A nanobody against a Lactobacillus DUF3168 protein

A tryptophan on a β-strand was the most distinctive residue of the binding site on this target, a DUF3168 domain-containing protein from Lactobacillus. The binder was a 114-residue nanobody (VHH). All structures and binding outcomes here were predicted by computer, and none was measured.

Target sequence: MIFADQKVYSALANNEKLTKAMADMQTNSTDEDMIFNFDIPEEYQGNKYAPIIRVNYIGNKYRSSDDDGAYTKPRVCVSLWTKTFSQGTKLLPIILDALKGIGFYRYADSHTKDPDTADQPNKQLYMFQLYVNGIIFEEEE

Starting nanobody: QVQLQESGGGLVQAGGSLRLSCAASGSTSSINQMGWYRQAPGKQREFVAISGTEITDYAGSVKGRFTISRDNAKNTVYLQMNSLEPEDTAVYYCNVQKGFRQYWGQGTQVTVSA

Predicted starting complex, target first:
């Protein structure tokens, strides 16, 4: 069984244009991509390793099997934290192109300053959220 | 830390209505998303509704019957559930997102009888 958030995560984590663009914006080296499914490990929560991406599953409109097989219409949220607003506006098109490549399309978005860091100038982050949906077909047994 | 307290669950006949509430306390400044999920016995937890800064979204099975709303002054999210059906029977969980963290309530039981 393949969940939509894992599919979205894999599309982003394996996208060389995205991971190179993120690495070019990072000022601290790391051995790991800053792309996570579910939760961001506490040691990476902050601006030290930004840009950071988190993929979260919202919900799935799974249909029961029929003569042609089962399918789902999942909704996924992709969250992006960046040190500057312009970093976010440069990364978002790359993220959207990667998701389009696996049949996921934006249906809503938002952005804000991260209020937990707004009064800490050297820790300020911007948070962007993309709400995407697609269709996943499951194999019949 | 954010603490969540759900209320408003109970037993109701099919066709009836209930209003769930979830009050957030603790470090509640700048909560960016609140929502509701539910879990029926033997089933996976499923999405019901979310309300964020620029998004309101519903599961297809509840759209048109359920309405999510927020009172930001009280850091409280509501779920107005109308035209309830037996398949809406589940434990309903509040979910809150603040920055990097997500928080879950303990759940409130909703039972819809025929």
């Amino acid at each position: 069984m393949i969940f939509a958030d894992q599919k979205v995560y894999s599309a982003l984590a394996n996208n060389e244009k995205l991971t190179k663009a993120m690495a070019d914006m990072q000022t601290n080296s790391t051995d790991e991509d800053m792309i996570f499914n579910f939760d961001i490990p506490e040691e990476y929560q902050g601006n030290k390793y930004a840009p950071i991406i988190r993929v979260n599953y919202i919900g799935n409109k799974y249909r029961s099997s029929d003569d042609d097989g089962a399918y789902t219409k999942p909704r996924v949220c992709v969250s992006l934290w960046t040190k500057t607003f312009s970093q976010g506006t440069k990364l978002l098109p790359i993220i959207l192109d990667a998701l389009k490549g696996i049949g996921f399309y934006r249906y809503a978005d938002s952005h804000t300053k991260d209020p937990d860091t707004a009064d800490q100038p050297n820790k300020q982050l911007y948070m962007f959220q993309l709400y995407v949906n697609g269709i996943i077909f499951e194999e019949e047994e | 830390q954010v603490q969540l307290q759900e209320s408003g669950g109970g037993l109701v006949q099919a066709g009836g209505s209930l209003r769930l509430s979830c009050a957030a306390s603790g470090s509640t400044s700048s909560i960016n998303q609140m929502g509701w999920y539910r879990q029926a016995p033997g089933k996976q937890r499923e999405f019901v509704a979310i309300s964020g800064t620029e998004i309101t979204d519903y599961a297809g099975s509840v759209k048109g019957r359920f309405t999510i709303s927020r009172d930001n002054a009280k850091n409280t999210v509501y779920l107005q559930m109308n035209s309830l059906e037996p398949e809406d029977t589940a434990v309903y969980y509040c979910n809150v997102q603040k920055g990097f963290r997500q928080y879950w309530g303990q759940g409130t039981q909703v039972t819809v009888s025929a």

Residues are numbered sequentially along each chain, without an antibody numbering scheme. In the starting model, the nanobody's CDR1 lay against the target's Pro115, Met127 and Tyr131, and CDR2 reached Ile58, Arg75, Tyr107, Ser110 and Tyr131. CDR3 met the tryptophan, Trp81, and its neighbours, while framework residue Phe47 rested against the target's Ile58 and Gly59. Each step mutated the running best, initially the starting nanobody, and was compared with it.

Step 1. Phe100Leu, in CDR3, was predicted to weaken binding. The phenylalanine had sat among the target's Ile40, Gln45, Gly46, Ile52, Trp81 and Leu125, with its backbone hydrogen-bonded to Arg54. The leucine variant could not be placed reliably on the target. Leucine is hydrophobic too, but it is smaller and lacks a flat ring, so it probably filled this pocket less well. The mutation was dropped.

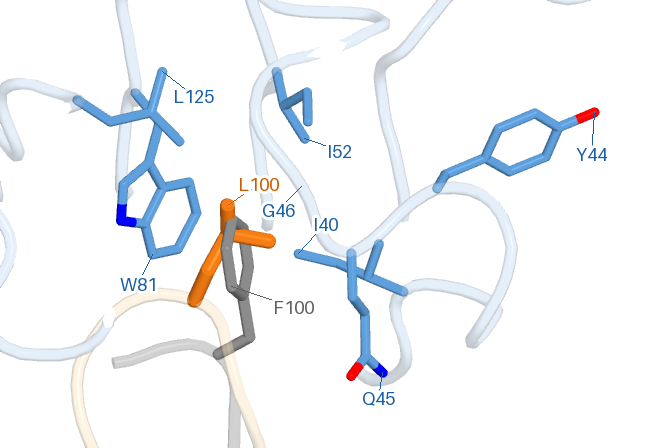
Phe100Leu near the target's Ile40, Gln45, Ile52, Trp81 and Leu125, with the old side chain in gray, the new one in orange and target residues in blue. Only one of the repeated predictions is pictured each time, with dashes for its possible hydrogen bonds; some don't hold up in repeat predictions, and the text doesn't count them.

Step 2. Ile50Val, in CDR2, was expected to reduce affinity sharply. The nanobody's Ile50 had made a hydrophobic contact with the target's Ile58, and the variant gave no dependable model of the complex. Valine is only one carbon shorter, so the size of the effect suggested that this contact needed the full reach of isoleucine. Ile50 stayed.

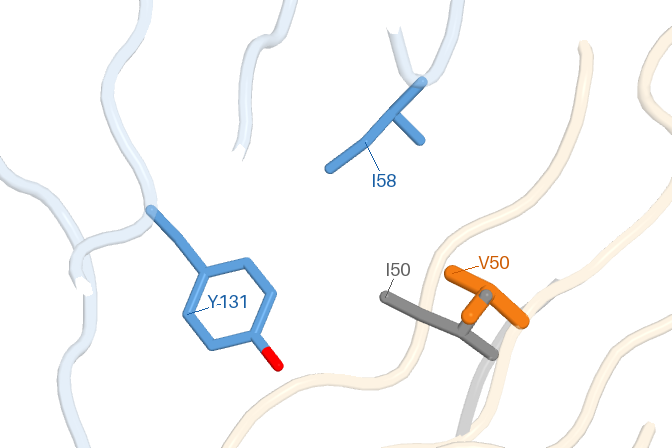
Ile50Val beside the target's Ile58 and Tyr131.

Step 3. With Ile50Asp, the predicted effect was strongly negative. The binding geometry again became uncertain. Aspartate is short and charged, and burying it against the target's Ile58 would mean giving up water without gaining a partner. Together with the valine result, this pointed to a need for both nonpolar character and sufficient size. The starting nanobody remained the running best.

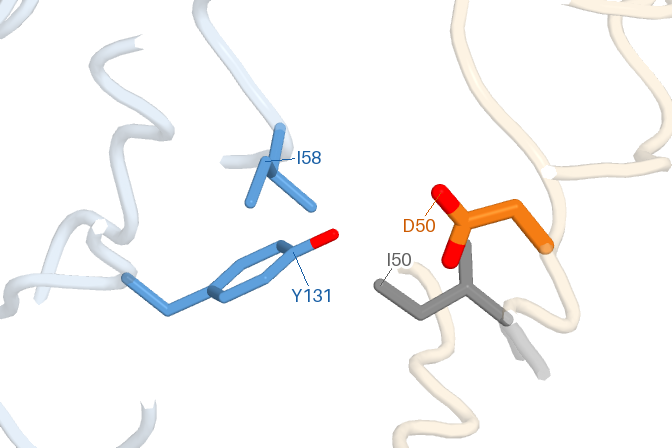
Ile50Asp with the target's Ile58 and Tyr131.

Step 4. Ile55Leu + Phe100Tyr was expected to give a much weaker binder. In CDR2, Ile55 had leaned against the target's Tyr107 and Tyr131, while Phe100 had occupied the pocket at Trp81. No trustworthy pose emerged for the variant. Leucine moves the branch point of the side chain, and tyrosine adds a hydroxyl that a snug, largely nonpolar pocket might not accept. Either could have been responsible, and neither was kept.

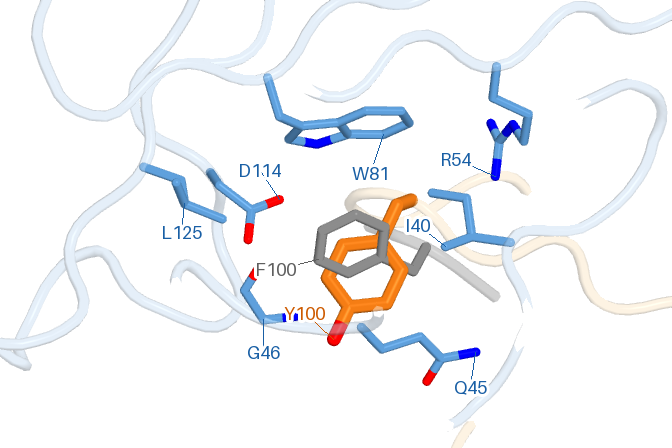
Phe100Tyr among the target's Ile40, Gln45, Arg54, Trp81, Asp114 and Leu125.

Step 5. The CDR1 mutation Asn32Lys was predicted to bind far more weakly. Asn32 had rested against the target's Met127, and with lysine the model could not settle on a position for the nanobody. A long, positively charged side chain was plausibly a poor replacement for a compact, neutral one beside methionine. Asparagine was retained.

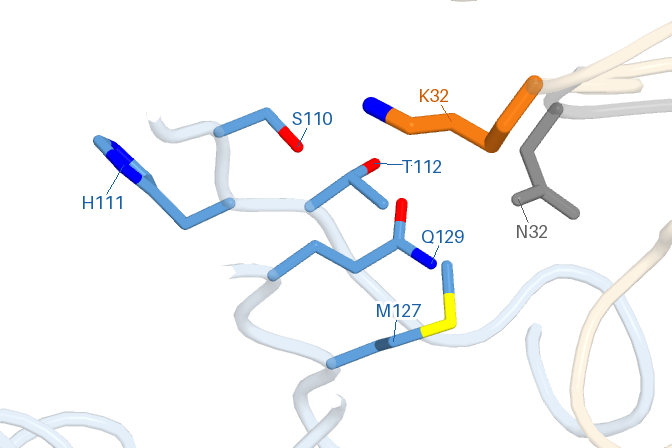
Asn32Lys near the target's Ser110, Thr112, Met127 and Gln129.

Step 6. Tyr58Asp, in CDR2, was predicted to weaken binding greatly. The nanobody's Tyr58 had hydrogen-bonded to the target's Arg75 through its backbone, and the variant's placement was unreliable. Aspartate has the same backbone groups, so the contacts did not explain the loss. An effect on local shape, or a second negative charge next to the nanobody's Asp57, was possible. The mutation was discarded.

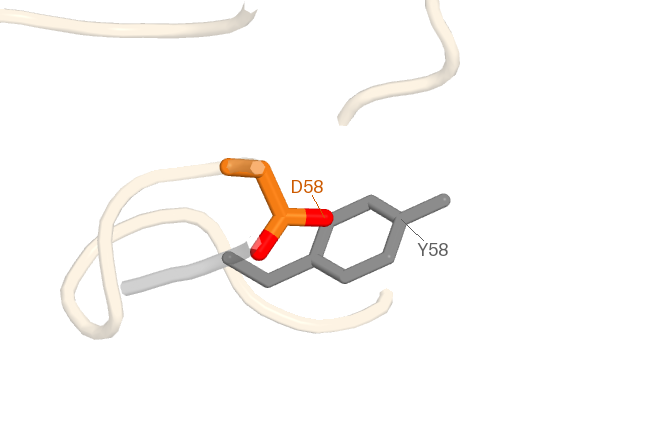
Tyr58Asp, with no target residue close enough to be drawn.

Step 7. For Ser30Gly + Asp57Asn, a large reduction in affinity was expected. Ser30 in CDR1 had touched the target's Pro115. Asp57 in CDR2 had lain against the target's Arg75, forming a salt bridge with it and a hydrogen bond to Tyr107. The variant had no well-defined binding mode. Asparagine keeps aspartate's shape but not its charge, which made loss of the salt bridge a likely cause, although glycine might also have loosened CDR1. Both mutations were set aside.

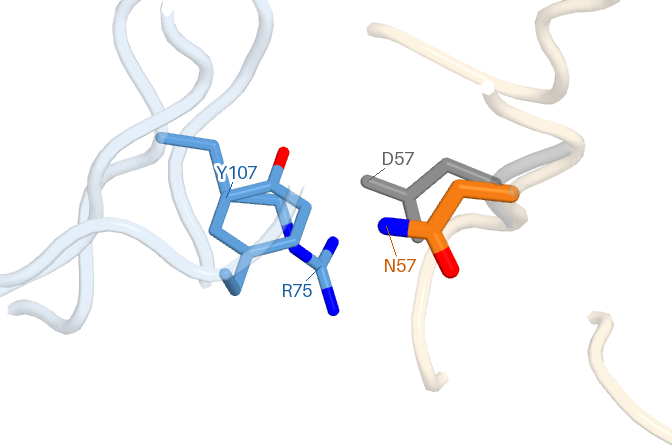
Asp57Asn beside the target's Arg75 and Tyr107, with the variant laid onto the earlier design's pose.

Step 8. Gly99Leu, in CDR3, had a large negative predicted effect. The glycine had only grazed the target's Arg54, Trp81 and Met127, and the leucine variant yielded no convincing complex. Those light contacts did not necessarily mean there was room to fill. A side chain here might have crowded the target or changed the backbone shape that positioned the neighbouring Phe100. The running best was unchanged.

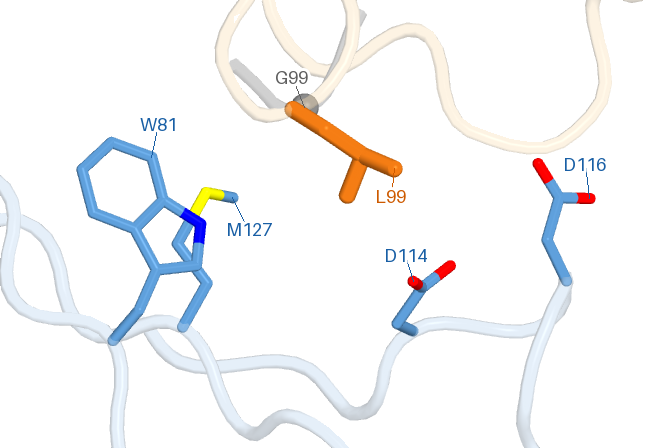
Gly99Leu near the target's Trp81, Asp114, Asp116 and Met127.

Step 9. Ile55Phe, in CDR2, was predicted to strengthen binding. Isoleucine had contacted the target's Tyr107 and Tyr131, whereas phenylalanine lay against Ala108 and Tyr131. The nanobody's Glu54 lost its contact with the target's Ser110. The broad aromatic ring probably covered this patch of alanine and tyrosine better than a branched aliphatic side chain did. This variant became the running best.

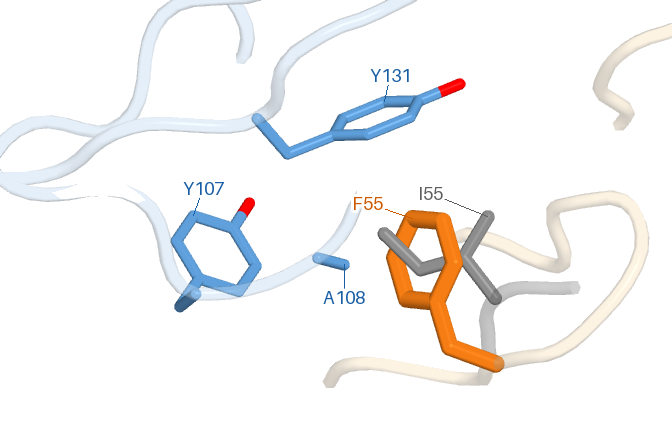
Ile55Phe with the target's Tyr107, Ala108 and Tyr131.

Step 10. Tyr58Arg + Lys98Ser was expected to enhance affinity. In CDR2, position 58 lost its backbone hydrogen bond to the target's Arg75, and the new arginine only brushed Lys61. In CDR3, Lys98 had touched the target's Pro115 and formed a salt bridge with Asp116, while serine made no lasting contact. Elsewhere in the nanobody, Ser29 and Ser30 gained hydrogen bonds to Asp116, and Gln33 settled against Tyr131. Ser30 lost its packing against Pro115, as did Asp57 against Arg75. Removing the lysine may have let CDR1 engage Asp116, but the two mutations were not tested separately. Both were carried forward.

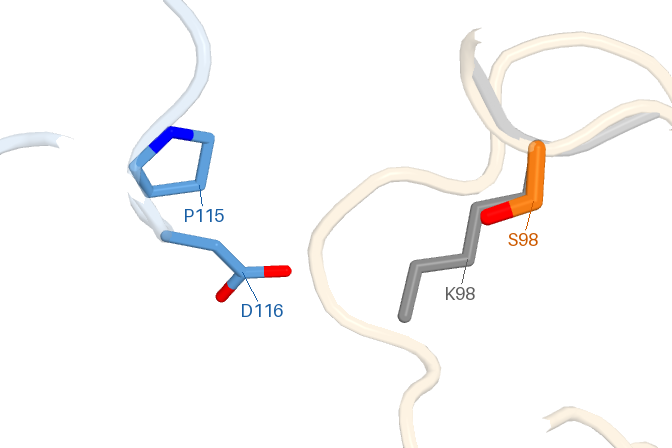
Lys98Ser beside the target's Pro115 and Asp116.

Step 11. Ser30His + Asn32Leu, both in CDR1, was predicted to bind more weakly. In the running best, Ser30 had hydrogen-bonded to the target's Asp114 and Asp116, but histidine only rested against Pro115. Leucine at position 32 exchanged the contact with Met127 for contacts with the polar Thr112 and Gln129. The nanobody's Ser29 also lost its hydrogen bond to Asp116. The new packing apparently did not make up for what was lost, though the cost could not be assigned to one mutation. Neither was adopted.

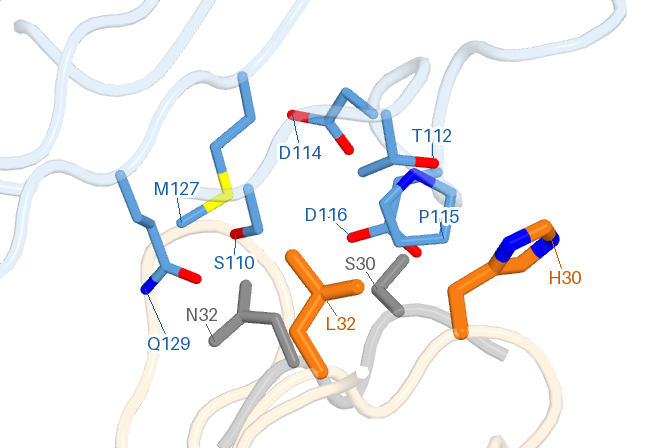
Ser30His + Asn32Leu near the target's Thr112, Asp114, Pro115, Asp116, Met127 and Gln129.

Step 12. Ser30Asn + Gly99Tyr was expected to be a far weaker binder. Asparagine kept the hydrogen bond to the target's Asp116 and touched Pro115, but lost the bond to Asp114. Tyrosine replaced glycine's faint contacts with packing against the target's Trp81, Asp114, Leu125 and Met127, so added contact did not bring a better prediction. In light of step 8, bulk at position 99 was the likelier problem, although the asparagine might have contributed. The design from step 10 remained the running best.

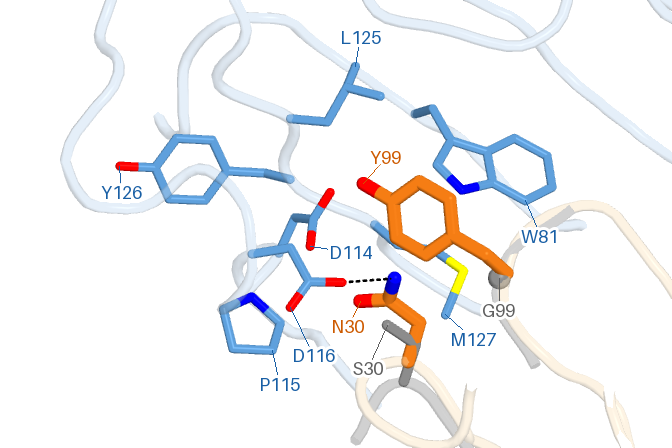
Ser30Asn + Gly99Tyr among the target's Trp81, Asp114, Pro115, Asp116, Leu125 and Met127.

Step 13. For Met34Gly + Thr53Glu, the predicted effect was positive. Position 34 in CDR1 had no persistent target contact before or after. In CDR2, Thr53 had scarcely reached the target's Ser110, and the longer glutamate lay against it. The nanobody also gained hydrogen bonds from Ser29 to the backbone of Pro115, from Gln97 to Asn56, and from Gln102 to the backbone of Phe38. It lost the hydrogen bonds from Ser30 to Asp116 and from Asp57 to Tyr107, along with a contact between Ile50 and Tyr131. Such scattered changes suggested a small reseating of the nanobody, for which neither mutation alone could be credited. The pair entered the running best.

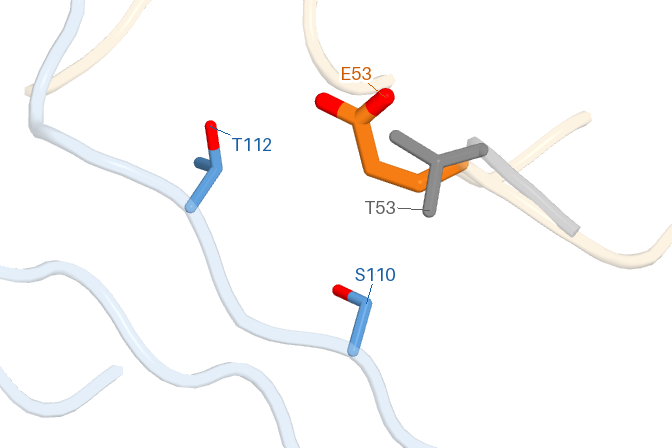
Thr53Glu beside the target's Ser110 and Thr112.

Step 14. Ala59Val + Phe100Leu was predicted to weaken binding substantially. Ala59 in CDR2 had made no regular contact, and valine only skimmed the target's Arg75. Leucine at position 100 kept the contacts with the target's Ile40, Gln45 and Trp81 and the backbone hydrogen bond to Arg54, but no longer packed against Gly46, Ile52 or Leu125. The nanobody's Arg101 gained a hydrogen bond to Gln45, while its Gln102 lost packing against Arg54. An underfilled pocket agreed with step 1, though valine's share of the effect was unknown. Both mutations were dropped.

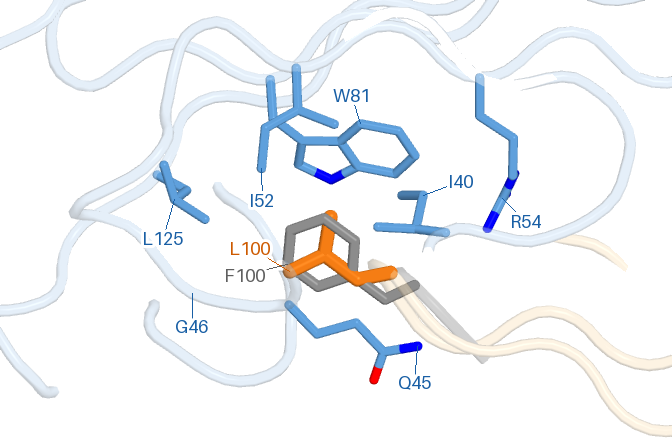
Phe100Leu among the target's Ile40, Gln45, Gly46, Ile52, Arg54, Trp81 and Leu125.

Step 15. Ser29Thr + Ser30Ala, in CDR1, was expected to leave affinity essentially unchanged. Threonine preserved Ser29's contact with the target's Pro115 and its hydrogen bond to Asp116, losing only the bond to the Pro115 backbone. Position 30 touched Pro115 lightly as either serine or alanine. Keeping a hydroxyl at position 29 seemed sufficient, and the one at position 30 appeared dispensable in this design. The running best kept both serines.

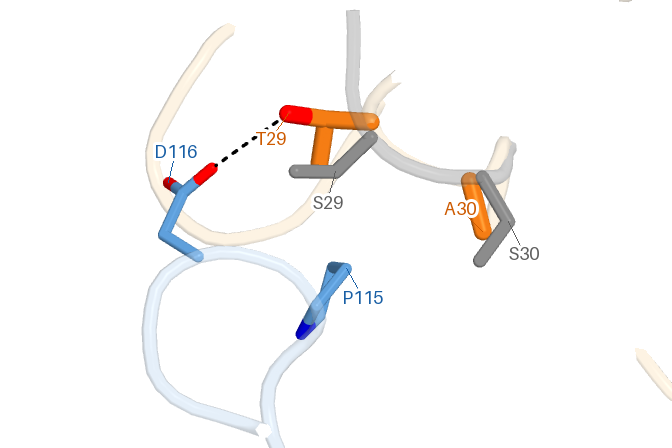
Ser29Thr + Ser30Ala beside the target's Pro115 and Asp116.

Step 16. Asp57Lys + Arg101Tyr was expected to reduce affinity severely. Asp57 in CDR2 had formed a salt bridge with the target's Arg75, and Arg101 in CDR3 had formed one with Asp116. The variant could not be positioned with confidence. Lysine would set a positive charge against Arg75, and tyrosine would remove the charge paired with Asp116. Either change could have accounted for the result, and neither was kept.

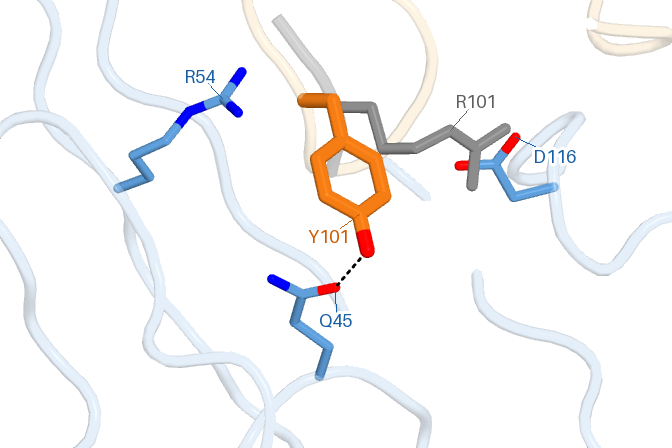
Arg101Tyr near the target's Gln45, Arg54 and Asp116.

The best design overall was the one from step 13, carrying Met34Gly + Thr53Glu + Ile55Phe + Tyr58Arg + Lys98Ser. It was predicted to bind much more tightly than the starting nanobody, and its interface was modelled with confidence.

Final nanobody: QVQLQESGGGLVQAGGSLRLSCAASGSTSSINQGGWYRQAPGKQREFVAISGEEFTDRAGSVKGRFTISRDNAKNTVYLQMNSLEPEDTAVYYCNVQSGFRQYWGQGTQVTVSA

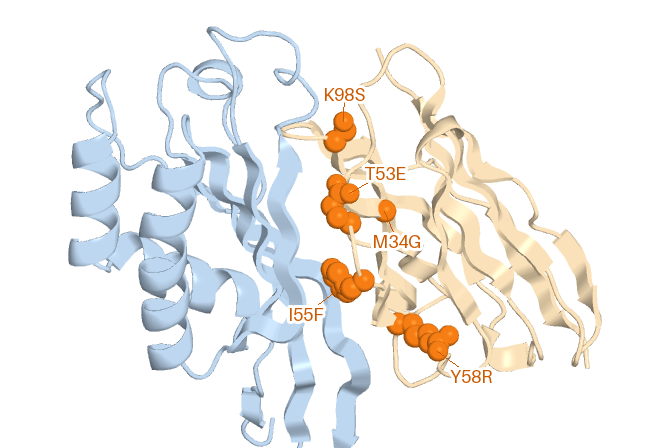
The whole final complex, with the target in pale blue, the nanobody in pale orange and the side chains that differ from the start as orange spheres.

The predictions favored three hydrophobic contacts on this target. The pocket around Trp81, Ile40, Ile52 and Leu125 suited phenylalanine at nanobody position 100, with glycine preceding it and the backbones of both hydrogen-bonded to the target's Arg54. The target's Ile58 suited isoleucine at position 50, supported by framework residues Tyr37 and Phe47. The patch of Tyr107, Ala108 and Tyr131 suited an aromatic ring at position 55, where phenylalanine was the only gain traced to a single mutation.

Around these, the favored design matched the target's charged and polar groups. The nanobody's Asp57 paired with Arg75, while its Arg101 and a small hydroxyl side chain at position 29 engaged Asp116. Neutral amides at positions 32, 33, 97 and 102 supplied hydrogen bonds to the target's Gln129, Tyr131, Arg54, Asn56 and Asp39. Arg58 with Ser98, and Gly34 with Glu53, were supported only as pairs.

The predictions argued against leucine at nanobody position 100, valine or aspartate at 50, bulk at 99, lysine at 32 and aspartate at 58. They also disfavored removing the negative charge at 57, though that was only tried alongside other mutations.